The target is a kinase from Enterobacteriaceae, or possibly one domain of it. Its site combines an exposed strand edge with neighboring helices rich in small and nonpolar residues.

Target sequence: MEWLEELQDVTPFIDFGPRIGDIPDALLARTMACRPLVSLNRQEAEIAAERFALSAEITTLGKQWQEKFAAPLIVRLDKEGAWYFSNDASGCIPAFPTQVVDTIGAGDSHAGGVLAGLASGLPLADAVLLGNAVASWVVGHRGGDCAPTREELLLAHKNV

Starting minibinder, 77 residues: MTFPELPPPADDDRALVRAAVAAMRRVGDVVVRPHPDYFELRYRPNRPGRRPEIIRVSILRLDDGTPIPIYLFRPAR

A model of the two together, with the target as the first chain:
Amino acid sequence: MEWLEELQDVTPFIDFGPRIGDIPDALLARTMACRPLVSLNRQEAEIAAERFALSAEITTLGKQWQEKFAAPLIVRLDKEGAWYFSNDASGCIPAFPTQVVDTIGAGDSHAGGVLAGLASGLPLADAVLLGNAVASWVVGHRGGDCAPTREELLLAHKNV
Amino acid sequence: MTFPELPPPADDDRALVRAAVAAMRRVGDVVVRPHPDYFELRYRPNRPGRRPEIIRVSILRLDDGTPIPIYLFRPAR
Repeated sequence: MEWLEELQDVTPFIDFGPRIGDIPDALLARTMACRPLVSLNRQEAEIAAERFALSAEITTLGKQWQEKFAAPLIVRLDKEGAWYFSNDASGCIPAFPTQVVDTIGAGDSHAGGVLAGLASGLPLADAVLLGNAVASWVVGHRGGDCAPTREELLLAHKNV
Repeated sequence: MTFPELPPPADDDRALVRAAVAAMRRVGDVVVRPHPDYFELRYRPNRPGRRPEIIRVSILRLDDGTPIPIYLFRPAR
């Protein structure tokens, strides 16, 4: 049972993706009982809202999500940025302006930025800002030579 | 907290996290380590004195075999 002992004090992070509507009810309920950090785009949030009988309006959805699941939520809104909701705070984190070249991989890149931020000890709001920064660079630079450097990402997320 | 026991990942499931790992590598170092029951992402921020953090990846599978990665991380202390 080595891995169970190593799972103490961990939080699941899940980006369900477009298949959020296809997860069986029992499995979804067991998953949500673990109080995961969930990340959804706008369409996925609408599907989740319908499945859980919650409002599709983003700020109301976030309040109801906290009441129902006591678990954090990220709703990604493309050029409008991303909302986060937790038990003690919520807010909208603006997107980084960019000329969109290719949206492939944007959601997964956002997830990677959030994970890096949380693993670095950043609060959720700053982790979401880092996710926005990485996703913005991916959608603006895919197919080009202009991937952001670590310095450029650090400057973008510092909020100094 | 207990998470449902999930089947071991398949050898090709590591591709599912490729974009997330690439994003993490913009701000730190990541080594992907296999394990019989999950993958580990060993993440080290680019700040001196930080210990590596372990993120585990388990795979949630739908009935048609569609995989969804679940990242298990330790919250900030």

At the start, the binder's fourth strand paired with the target backbone at T11 and F13, while its helix lay across target D108, S109 and G112. All structures were computed, and every shift in binding reflects how a prediction rated that variant's interface, with nothing measured.

## Trial 1: M1W, L62D

M1W with L62D left predicted binding about unchanged from the starting design. The N-terminal tryptophan kept methionine's contact with target C34 and added T31. In the third strand, aspartate traded leucine's packing against target R19 and I23 for a salt bridge to R19 and contact with P24. Binder D64 lost its own bridge to that arginine, suggesting an even exchange.

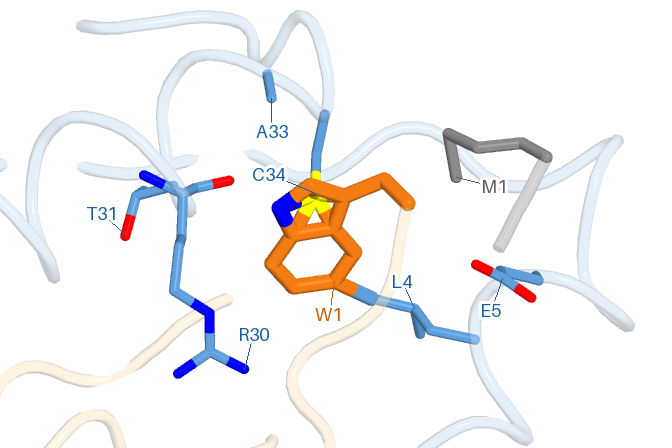
M1W near target T31 and C34, with the old binder overlaid on the new pose, the old side chain gray, the new orange and target residues blue. Throughout, dashed lines are the polar contacts of just the one model drawn; a bond that most other predictions lack is treated as absent in the text.

## Trial 2: F3L, A20L, D29P, Y71F

F3L, A20L, D29P and Y71F were together predicted to be harmless, though no help. Loop position 3 let go of target P12, T31 and C34, while the helix's new leucine met target A111 and G112. Position 29 stayed off the interface. Binder F71 preserved tyrosine's contacts with target F13 and L115, so the hydroxyl looked dispensable.

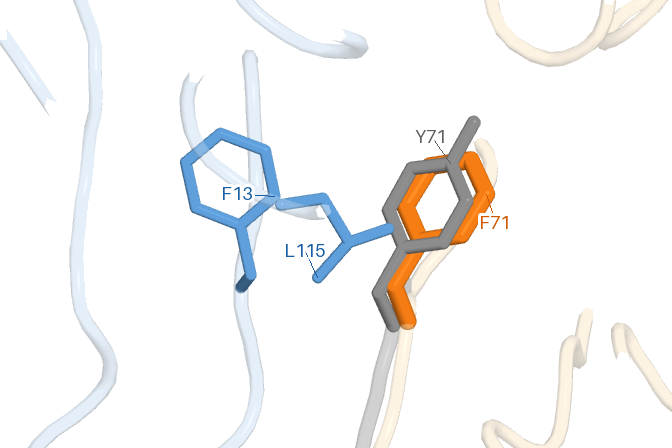
Y71F beside target F13 and L115.

## Trial 3: P4Q, D29Q, R74L, R77Y

The calculation disfavored P4Q, D29Q, R74L and R77Y. Position 4 lost target R30, and position 77 lost its salt bridge to target D9; the other changed positions had little contact either way. Loosening both ends of the binder may explain the result.

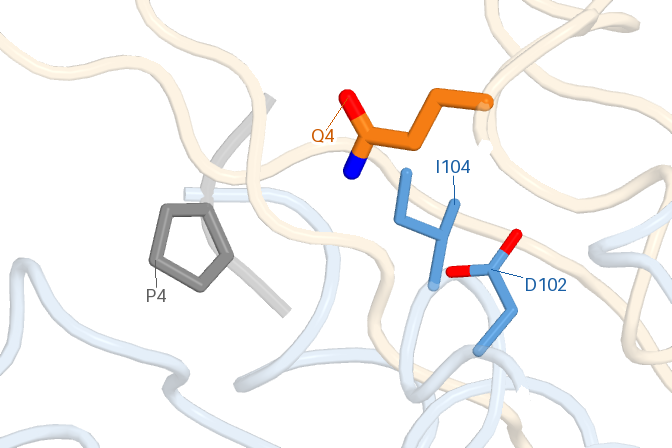
P4Q with target D102 and I104, the old binder overlaid on the new pose.

## Trial 4: E40Q, I70V

With E40Q and I70V, predicted binding held steady. Position 40 had no lasting target contact, and in the fourth strand the smaller valine still reached target I14.

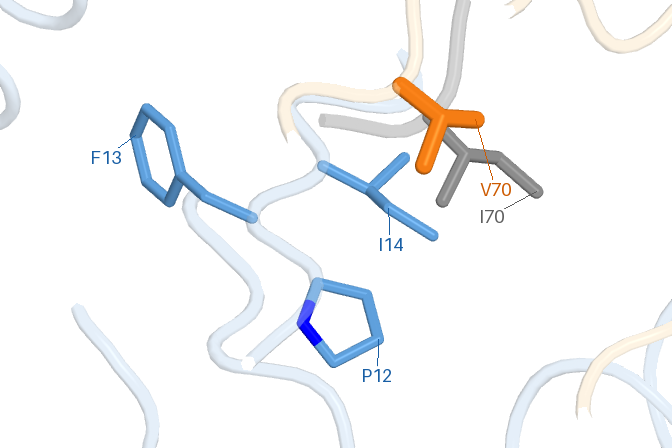
I70V beside target P12, F13 and I14.

## Trial 5: R26E, I68Y

R26E and I68Y made little difference to the calculation. Reversing the charge moved helix position 26 from target A147 and P148 to W137 and a salt bridge with R150. Tyrosine retained isoleucine's contact with target I23 and hydrogen-bonded to the backbone of F16 and R19. These plausible polar contacts brought no net gain.

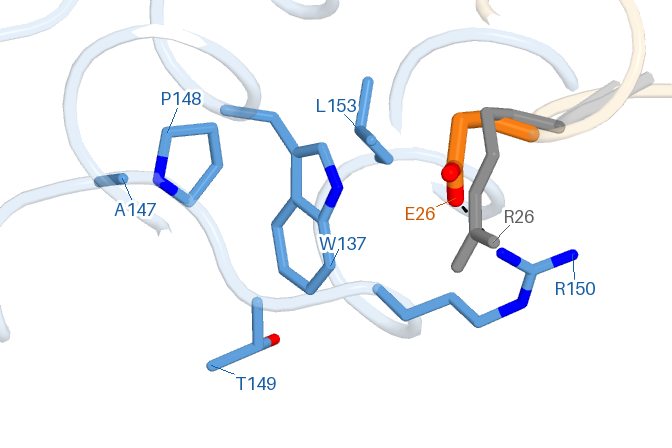
R26E among target W137, A147, P148 and R150.

## Trial 6: R26M, L62Q, P75Y, A76S

The variant with R26M, L62Q, P75Y and A76S was predicted to bind about as well as the running best. Methionine found nonpolar partners in target V134, P148 and L153. Tyrosine, which has the backbone NH that proline lacks, formed a main-chain hydrogen bond with target D9. Possibly offsetting this, position 62 lost target R19 and position 76 lost target G121.

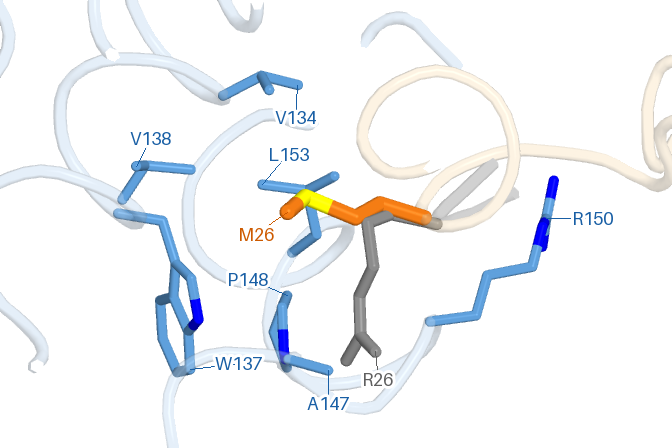
R26M among target V134, P148 and L153.

## Trial 7: M1F, E5Q

M1F plus E5Q was neutral in the prediction. Phenylalanine touched target P12 as well as methionine's partner C34, while position 5 remained disengaged. Again, an aromatic first residue offered no evident advantage.

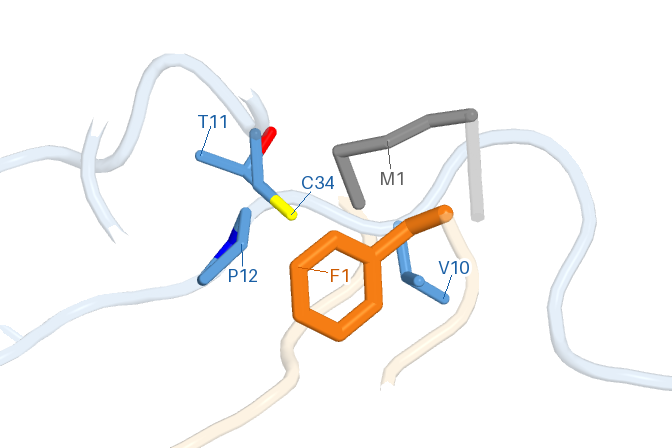
M1F near target P12 and C34.

## Trial 8: F3M, Y71L

F3M with Y71L sharply reduced predicted binding. Position 3 lost target P12, T31 and C34, but that loss had been tolerated in trial 2. Suspicion therefore fell on position 71, where a flat ring may fit target F13 and L115 better. Leucine kept those partners and the backbone pairing, however, so the contacts alone did not explain the drop.

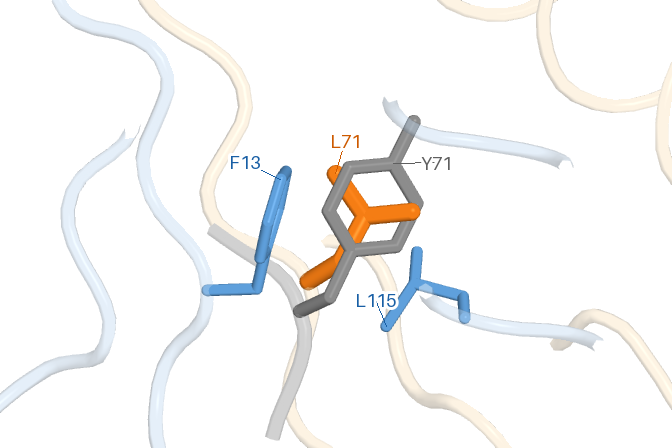
Y71L beside target F13 and L115.

## Trial 9: A23L, Y43T, I55T, L72A

A23L, Y43T, I55T and L72A made the design far less likely to bind, by the model. The binder could not be placed reliably, leaving only the old contacts to interpret. Binder A23 had sat against target S109 and G112, where leucine might be too bulky. Shrinking binder Y43 and L72 may also have uncovered target A116, A119 and P12.

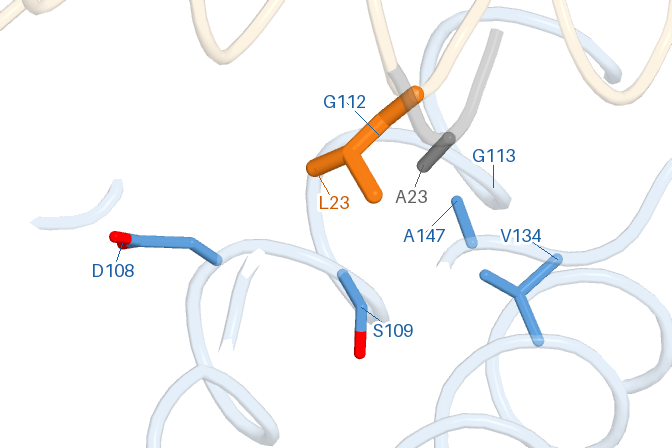
A23L near target S109, G112 and V134.

## Trial 10: E5W, F73Y

E5W and F73Y improved predicted binding, and both were carried forward in the new running best. Where glutamate had found no steady partner, tryptophan lay against target R30, replacing binder P4 there; an indole offers arginine a broad, electron-rich face. Tyrosine retained phenylalanine's backbone pairing with target T11 and its contacts with T11, F13 and L118. Binder M1 also gained a backbone hydrogen bond with target L7. Tryptophan was the more obvious explanation, but neither change was tested alone.

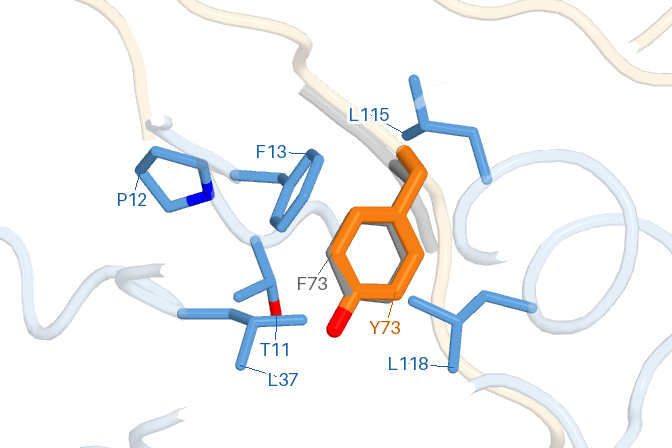
F73Y among target T11, F13 and L118.

## Trial 11: F3I, E53L, D63H, P69Y

F3I, E53L, D63H and P69Y were strongly disfavored by the calculation against the new running best. No dependable model of the complex emerged. Previously, binder F3 had touched target P12 and C34, and binder E53 target A119, while positions 63 and 69 only grazed the surface. Replacing the proline might have disturbed the fourth strand, but the cause remained unclear.

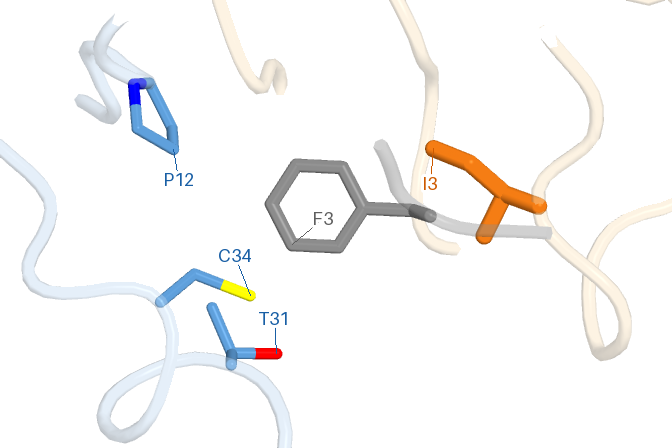
F3I near target P12, T31 and C34, with the variant overlaid on the earlier design's pose.

## Trial 12: R26D, R47A, I68V, Y73D

With R26D, R47A, I68V and Y73D, the design was predicted to bind much more weakly. Position 26 moved from target W137 to A147 and P148, position 68 moved from target I23 to F16, and position 47 stayed free. Aspartate at 73 lost tyrosine's backbone pairing and close packing. A short, charged side chain probably suited the nonpolar patch around target L118 poorly, though the other changes may have contributed.

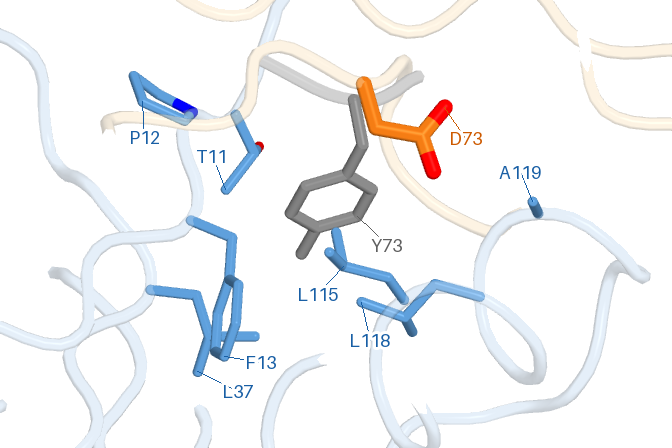
Y73D near target T11, F13 and L118.

## Trial 13: A23S, M24L, R56I, R61D

A23S, M24L, R56I and R61D were predicted to be very harmful together. In the helix, serine kept target G112 but lost S109, and position 24 shifted from target G112 to L115 and A116. Isoleucine at 56 gave up a salt bridge to target E6 while gaining W3; position 61 remained marginal. The lost bridge or a hydroxyl crowded between helices could have been costly.

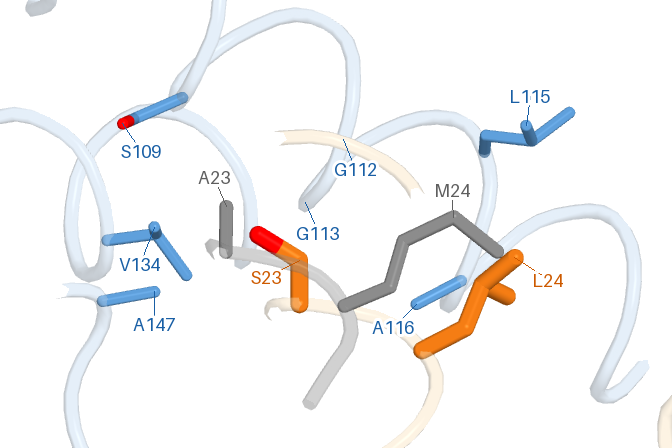
A23S and M24L facing target S109, G112, L115 and A116.

## Trial 14: F3L, A20L, Y73K, R74Q

Predicted binding was essentially unchanged by F3L, A20L, Y73K and R74Q. Position 3 moved to target L7, binder L20 engaged target A111, G112 and L115, and position 74 lost its hydrogen bond to target E6. Lysine lost the pairing with target T11, as aspartate had, yet rested against L118 and A119. Its long aliphatic stem may have partly replaced the ring, or the leucine at 20 may have compensated.

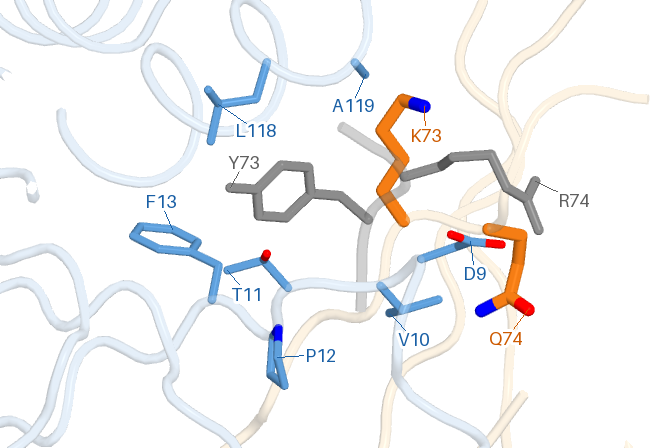
Y73K and R74Q near target D9, T11, L118 and A119.

## Trial 15: F3I, P75A

The calculation was indifferent to F3I with P75A. Isoleucine released target P12 and C34, and alanine lost proline's contact with target V10. This tolerance suggested that F3I alone had not caused the drop in trial 11.

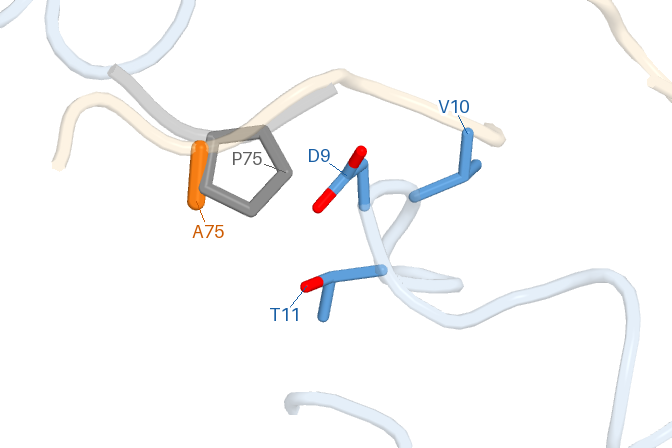
P75A beside target D9, V10 and T11.

## Trial 16: N46S, P75D

N46S and P75D left predicted binding level with the running best. Loop position 46 stayed out of contact. Aspartate exchanged proline's contact with target V10 for hydrogen bonds to T11 and the D9 backbone. As in trial 6, extending the backbone pairing brought no clear benefit.

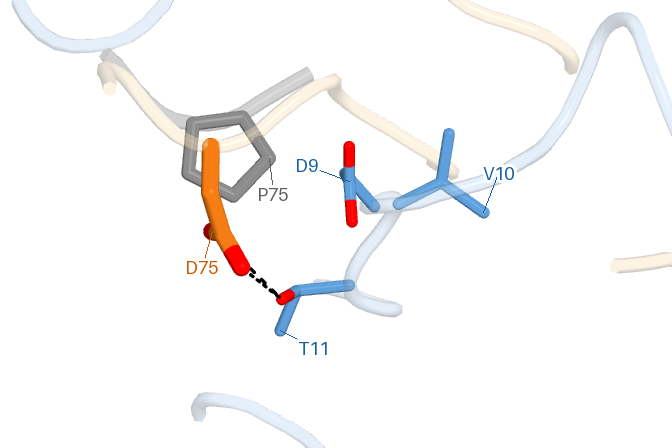
P75D beside target D9, V10 and T11.

## Trial 17: A19F, Y71F, L72F, P75R

The design with A19F, Y71F, L72F and P75R was predicted to bind more tightly and became the running best. Helix position 19 now reached beyond target D108 to I104 and G105. Binder F71 retained tyrosine's contacts, and binder F72 covered target V10 as well as P12. Arginine left target V10 to lie along D9, hydrogen-bonding with the backbone of Q8 and D9. Broader nonpolar coverage plausibly helped, but no change was isolated.

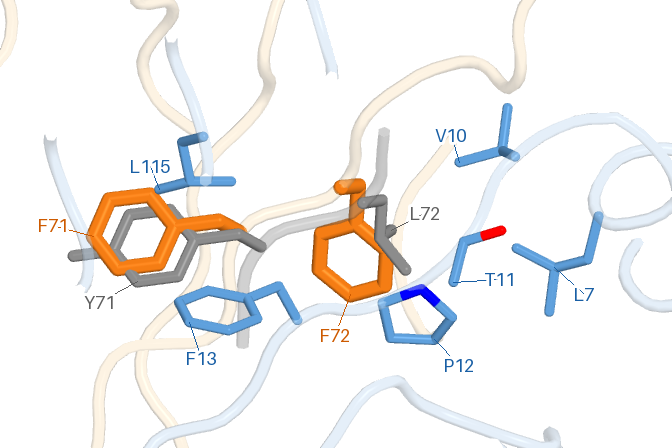
Y71F and L72F along target V10, P12, F13 and L115.

## The final design

The overall best carried E5W, A19F, Y71F, L72F, F73Y and P75R. It was favored over the start, and its interface was confidently predicted.

Final sequence: MTFPWLPPPADDDRALVRFAVAAMRRVGDVVVRPHPDYFELRYRPNRPGRRPEIIRVSILRLDDGTPIPIFFYRRAR

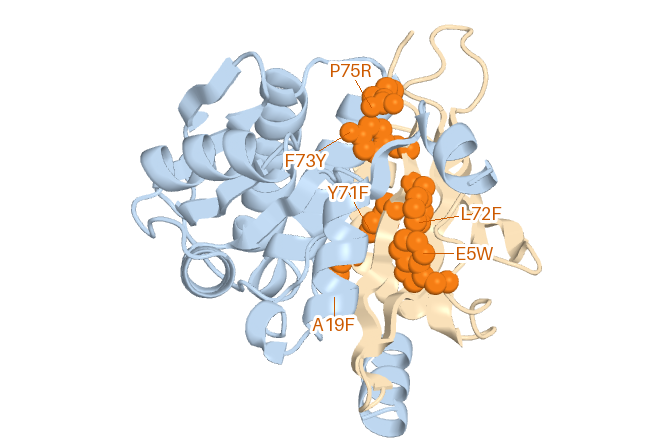
The final complex, with the target pale blue, the binder pale orange and side chains differing from the start as orange spheres.

## What this target wants

The predictions favored a binder strand paired along target D9 to F13, with aromatic side chains at binder positions 71 to 73 covering target V10, P12, F13, L115 and L118. Position 71 accepted phenylalanine or tyrosine, as did 73, which also tolerated lysine in one combination. The best design kept a small alanine at 23 against target S109 and G112. Large rings at 5 and 19, meeting target R30 and I104 respectively, and arginine at 75 each arrived within favored combinations.

The changes to avoid, all inferred from grouped changes, were leucine at 71, aspartate at 73, added bulk or polarity at 23, and stripping contacts from positions 4 and 77 together. Binder positions 1, 3, 26 and 62 were more permissive, and new salt bridges at 26 or 62 came with no predicted gain.